# Side-chain substitutions in a minibinder against prefoldin subunit 6

The target is prefoldin subunit 6 from Bos taurus.

Target sequence: AELIQKKLQGEVEKYQQLQKDLSKSMSGRQKLEAQLTENNIVKEELALLDGSNVVFKLLGPVLVKQELGEARATVGKRLDYITAEIKRYESQLRDLEQQSEQQRETLAQLQQEFQRAQAAKAGAPGKA

Starting binder sequence: QDDEADVEIFVVMTPLAKGVARLFVLFIDLDDDDDTEPPDPIGEADVSFPADGEDAEANFLAAAAPVVRRHQRAYLRARRAARLRNRARQ

In silico complex, binder last:
């Protein structure tokens, strides 16, 4: 009973740490989703351009004429990076959710074991 | 401290009339600070410049560059402020 209760306390602490890790990972993904939204807006602006538009890049204090394809490639690379990072967070979240489910099962089993140990103690034969 | 942070700045010029152009200033932030809410990635301004004669392009660049630099400073200021707010909440 004492060993089961001590183990239960340890597993509760582990579960609490998993919940903190989940919350942190969800926040990180949310910030990347905001960055994805902002960079998609830039991509869409660049997609609307035609021959009536001229593109420049700011290099230090001066504007230098740029090819539209270079501007599009820059935002595309940024979008690819953000997308890959979001997928990494999604994988991490799935792993943490699986660990959290396994931890809930462990806690349920320990609680049942604890209750059985208490019931066995209360109903011990030979007392009368 | 922004030594690992680069912001690519592209400017899209659309002529509106002789000697008047609209600028869209596009910010592509290459620095990944997950504690920071990103600023608005698009600025907008109109510029006027002397367009008579052969110097129209040079006149445009002279008028546009300081406007784009003001947008750049505003963007970096907003990003810096957002980073400070995020650190204060932690």
């Amino acid at each position: 009973a004492e060993l089961i209760q001590k183990k239960l306390q340890g597993e509760v602490e582990k579960y609490q740490q998993l919940q903190k890790d989940l919350s942190k990972s969800m926040s990180g993904r949310q910030k990347l989703e905001a960055q994805l939204t902002e960079n998609n807006i830039v991509k869409e602006e660049l997609a609307l351009l035609d021959g009536s538009n001229v593109v420049f890049k700011l290099l230090g204090p001066v504007l230098v004429k740029q090819e539209l394809g270079e501007a599009r490639a820059t935002v595309g690379k940024r979008l690819d990076y953000i997308t890959a990072e979001i997928k990494r967070y999604e994988s991490q979240l799935r792993d943490l959710e699986q660990q959290s489910e396994q931890q809930r099962e462990t806690l349920a089993q320990l609680q049942q074991e604890f209750q059985r140990a208490q019931a066995a103690k209360a109903g011990a034969p030979g007392k009368a | 401290q922004d030594d690992e942070a680069d912001v690519e700045i592209f400017v899209v010029m659309t002529p509106l009339a002789k000697g008047v152009a609209r600028l869209f200033v596009l910010f592509i932030d290459l620095d990944d600070d997950d504690d920071t809410e990103p600023p608005d990635p698009i600025g907008e301004a109109d510029v006027s410049f002397p367009a008579d004669g052969e110097d129209a392009e040079a006149n445009f660049l002279a008028a546009a560059a300081p406007v784009v630099r003001r947008h750049q400073r505003a963007y970096l200021r907003a990003r810096r402020a957002a980073r400070l707010r995020n650190r204060a909440r932690q």

Nothing here rests on measurement: every structure and every effect on binding is a computed prediction.

## Variant 1: V68→A

Relative to the starting binder, which is the first parent sequence, V68→A is predicted to bind about the same. On the binder's helix, V68 rests against target L58 and L63, whereas the shorter alanine reaches only L58. Elsewhere a little packing is lost, while binder D32 gains a hydrogen bond to target Q35 and a salt bridge with target R78. These changes may offset one another. The parent sequence keeps V68.

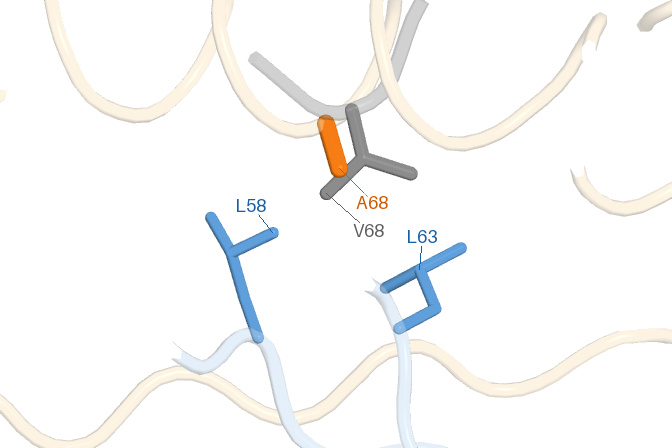
V68→A beside target L58 and L63, with the old side chain in gray, the new one in orange and target residues in blue. Throughout, dashed lines are the polar contacts of just the one model drawn; the discussion ignores those that don't recur across predictions.

## Variant 2: D40→V

The D40→V variant is modelled as roughly as good a binder as the parent sequence. This loop position only grazes target E38, with either side chain. Removing a negative charge near a glutamate can relieve repulsion, but here the two probably interact too little for that to matter. D40 stays.

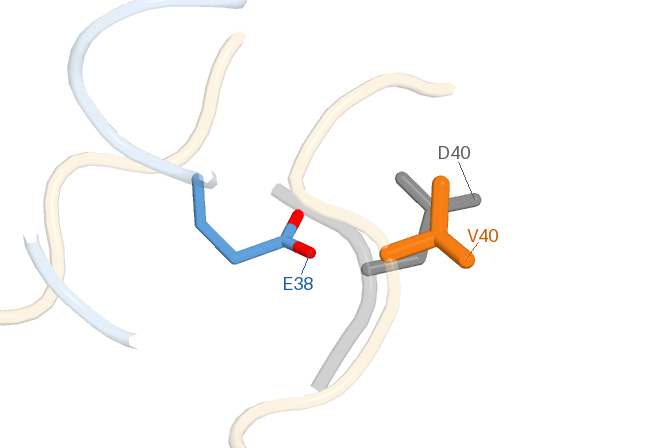
D40→V in a binder loop, shown with target E38.

## Variant 3: I9→V + D35→V

With I9→V + D35→V, the modelled complex seems more tightly bound than that of the parent sequence. On the binder's first strand, valine does what isoleucine does at position 9: it lies against target L58 and shares a backbone hydrogen bond with it. In the loop, binder D35 gives up a salt bridge with target K31, and its replacement only brushes target K31 and A34.

The new contacts appear nearby. The backbone of binder D31 hydrogen-bonds to target R78, binder D32 forms a salt bridge with the same arginine, and binder T36 meets target Q30. The loop may be settling into a better position, although the effects of the two substitutions cannot be separated. Both enter the parent sequence.

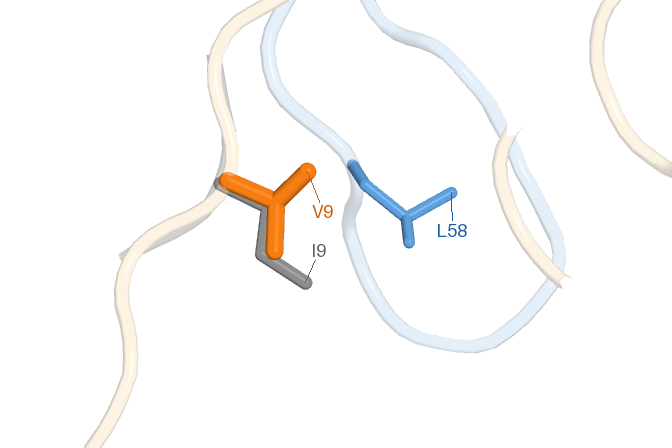
I9→V on the binder's first strand, shown with target L58.

## Variant 4: P39→V

Compared with the parent sequence, P39→V is expected to bind slightly better. The loop proline makes only glancing contact with target E38, while valine forms a hydrogen bond to it through the backbone. Proline has no amide hydrogen and restricts the shape of the chain, so replacing it plausibly makes that bond possible.

Binder P38 also gains contact with target T37. However, binder L30 and D31 lose their backbone hydrogen bonds to target R78, and binder I28 leaves target T74, which may limit the benefit. V39 is carried forward.

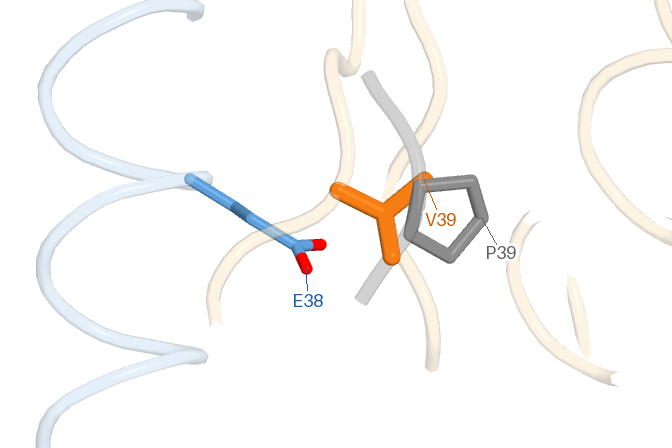
P39→V in a binder loop, shown with target E38.

## Variant 5: D29→Y

The D29→Y variant is predicted to be a slightly better binder than the parent sequence. Position 29, on the second strand, makes a backbone hydrogen bond to target R78 with either side chain. Its neighbours L30 and D31 recover their own backbone bonds to that arginine, while binder V11 loses contact with target L63.

The tyrosine ring adds no steady contact, so its effect is probably indirect, perhaps through favoring strand geometry or thinning the charge in a very acidic stretch of the binder. Y29 joins the parent sequence.

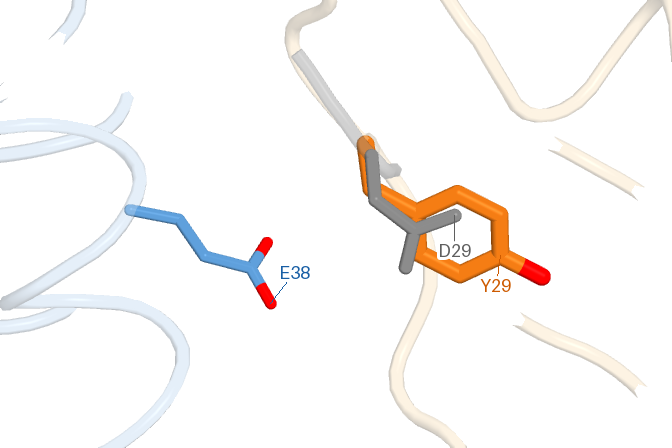
D29→Y on the binder's second strand, shown with target E38.

## Variant 6: T36→D + P38→D

With T36→D + P38→D, the computed complex seems about as tightly bound as that of the parent sequence. At loop position 36, aspartate keeps threonine's contact with target Q30 and adds target K31. At position 38, contact shifts from target A34 and T37 to T37 and E38.

Binder D32 gains interactions with target R78 and Y81, while binder D31 loses a backbone hydrogen bond to target Q35. Placing another acid beside target E38 may cancel some of the gains. Neither substitution is kept.

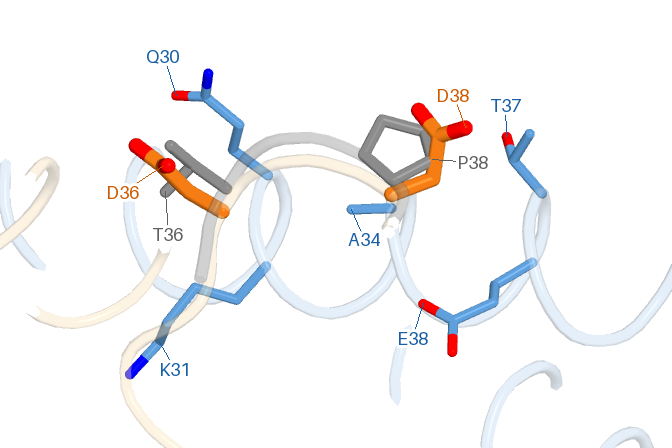
T36→D + P38→D, shown with target Q30, K31, A34, T37 and E38.

## Variant 7: T14→Q + L30→W

Relative to the parent sequence, T14→Q + L30→W is predicted to bind much the same. On the first strand, T14 just reaches target N53, and glutamine finds no lasting partner. In the loop, tryptophan preserves the backbone hydrogen bond from position 30 to target R78 and adds packing against target T74 and R78.

An aromatic ring often sits well against arginine, but binder M13 also loses its packing with target V54, and binder D31 its bond to target Q35. Gains and losses may balance, and the parent sequence is unchanged.

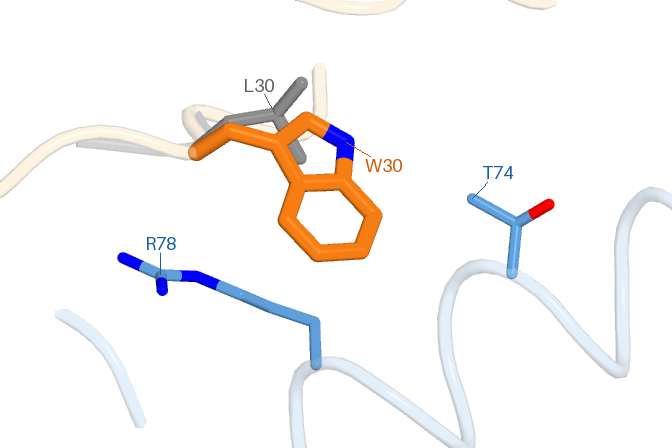
L30→W in a binder loop, shown with target T74 and R78.

## Variant 8: L30→D

The L30→D variant is computed to be about as good a binder as the parent sequence. A salt bridge with target R78 replaces the backbone hydrogen bond to that residue, and binder D31 again loses its bond to target Q35. Opposite charges attract, but both must shed water to pair, so this exchange may bring little net gain. L30 stays.

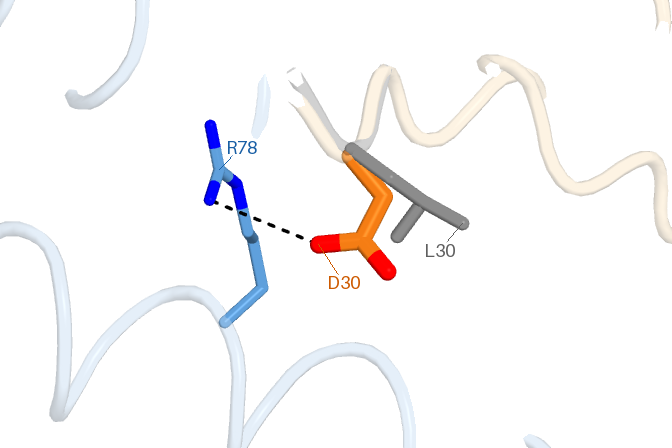
L30→D in a binder loop, shown with target R78.

## Variant 9: D31→G + A65→V

With D31→G + A65→V, the modelled complex seems slightly more tightly bound than that of the parent sequence. At loop position 31, backbone hydrogen bonds to target Q35 and R78 give way to faint contact. Binder L30 now leans against target R78 instead of hydrogen-bonding to it, and binder D32 forms a salt bridge with target K31.

On the helix, position 65 still meets target L63, now with a larger hydrophobic side chain. Binder V11 regains contact with target L63, while binder V68 loses it and binder R69 leaves target L58. Glycine's flexibility, valine's extra surface or both could account for the small gain. The pair is carried forward.

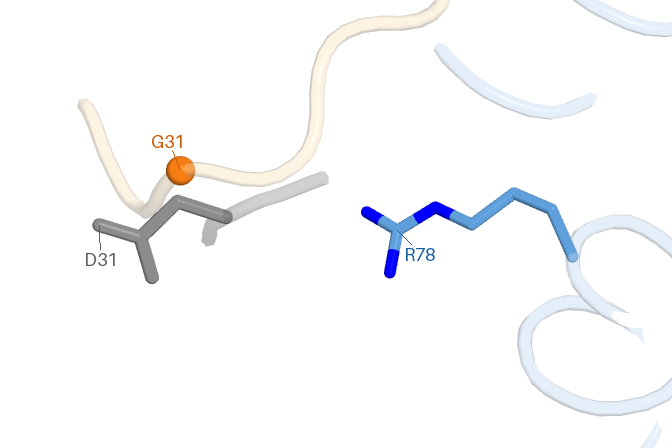
D31→G in a binder loop, shown with target R78.

## Variant 10: I28→Y

Compared with the parent sequence, I28→Y is expected to bind worse. On the second strand, isoleucine nestles against target V75 and R78. Tyrosine still touches R78 but leaves V75, reaching target N39 and T74 and hydrogen-bonding to the backbone of T74.

Meanwhile, binder Y29 loses its backbone bond to target R78, and binder L30 loses its packing there. The ring is probably too bulky for this site and displaces its neighbours, at a cost that the new hydrogen bond does not repay. I28 is retained.

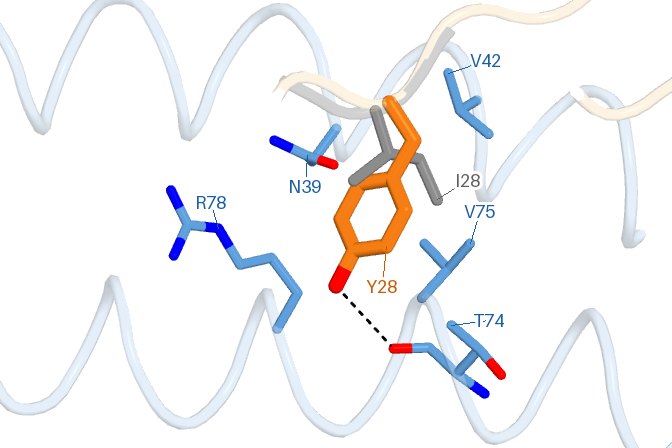
I28→Y, shown with target N39, V42, T74, V75 and R78.

## Variant 11: F10→L + D34→V

The F10→L + D34→V variant is predicted to be roughly as good a binder as the parent sequence. On the first strand, F10 spans target K57, Q66, A71 and T74, whereas leucine reaches only K57. In the loop, valine replaces the salt bridge between binder D34 and target K31 with a marginal contact.

Binder E8 gains packing with target K57, but binder I28 and T36 lose theirs with target R78 and K31, respectively. The contacts do not explain why these losses are tolerated. Neither substitution is adopted.

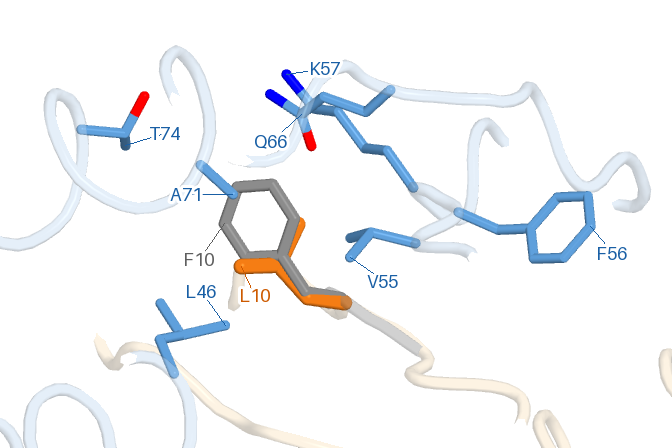
F10→L, shown with target L46, V55, F56, K57, Q66, A71 and T74.

## Variant 12: L61→I

With L61→I, the computed complex seems about as tightly bound as that of the parent sequence. Either side chain extends from the helix to target F56 and L63, although binder M13 loses its packing with target V54 in the variant. The two isomers share size and hydrophobicity, which appear to matter more here than where the side chain branches. L61 stays.

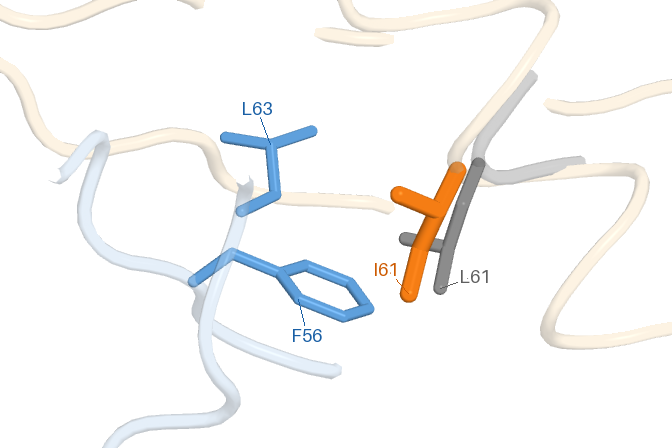
L61→I on the binder's helix, shown with target F56 and L63.

## Variant 13: I42→V

Relative to the parent sequence, I42→V is modelled to bind about the same. On the third strand, isoleucine lies against target I41 and E45. Valine, one carbon smaller, scarcely reaches them, which suggests that this packing contributes only modestly. The parent sequence keeps I42.

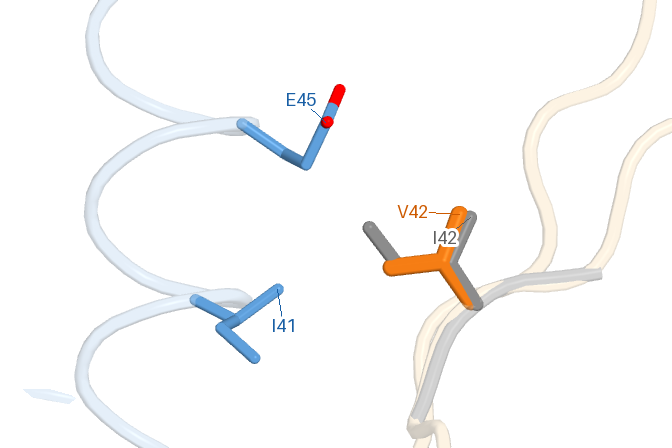
I42→V on the binder's third strand, shown with target I41 and E45.

## Variant 14: M13→Q

The M13→Q variant is expected to be about as good a binder as the parent sequence. This first-strand position keeps its backbone pairing with target V54, while its side-chain contact moves from V54 to target F56. Binder D32 also loses its salt bridge with target K31. Glutamine is similar in length to methionine, and the preserved backbone bond may be what counts most. M13 is retained.

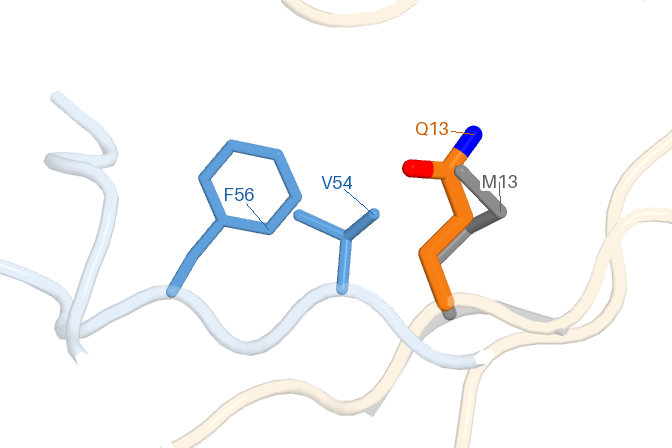
M13→Q on the binder's first strand, shown with target V54 and F56.

## The resulting design

The best design overall carries I9→V + D29→Y + D31→G + D35→V + P39→V + A65→V. It is predicted to bind far better than the starting binder, and its interface is modelled with confidence.

Final binder sequence: QDDEADVEVFVVMTPLAKGVARLFVLFIYLGDDDVTEPVDPIGEADVSFPADGEDAEANFLAAAVPVVRRHQRAYLRARRAARLRNRARQ

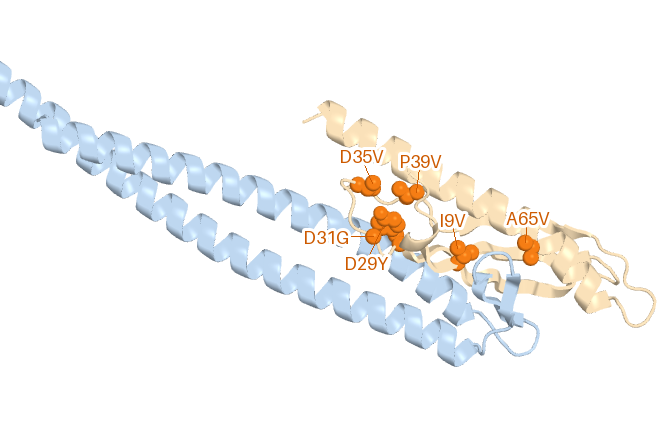
The whole final complex, with the target in pale blue, the binder in pale orange and the side chains that differ from the start as orange spheres.

## What this target wants from a binder

The predictions favor a binder strand that pairs with the target's own, joining binder positions 9, 11 and 13 to the backbones of target L58, F56 and V54. Strand-forming residues such as valine suit 9 and 11, while 13 accepts methionine or glutamine. Beside this pairing, binder E8 complements target K57, and hydrophobic helix residues at 60, 61, 65 and 68 cover target F56, L58 and L63.

Along the target's helices, the favored design uses aliphatic side chains: binder L26 against target V42, E45 and L46, and binder I28 against target V75 and R78. Backbone hydrogen bonds link binder Y29 to target R78 and binder V39 to target E38, with valine slightly preferred over proline at 39. Binder Y75 and R79 also engage target E38, and the acidic binder residues D32 and D34 pair with target K31, though each of the K31 bridges appears dispensable.

The clearest thing to avoid is tyrosine at position 28 and, by inference, other bulky groups that disturb the contacts around target R78. Extra acids at 30, 36 and 38 bring no predicted benefit in the variants tried. The predictions favor a loop that fits as a whole, so weigh each new contact against what its neighbours lose.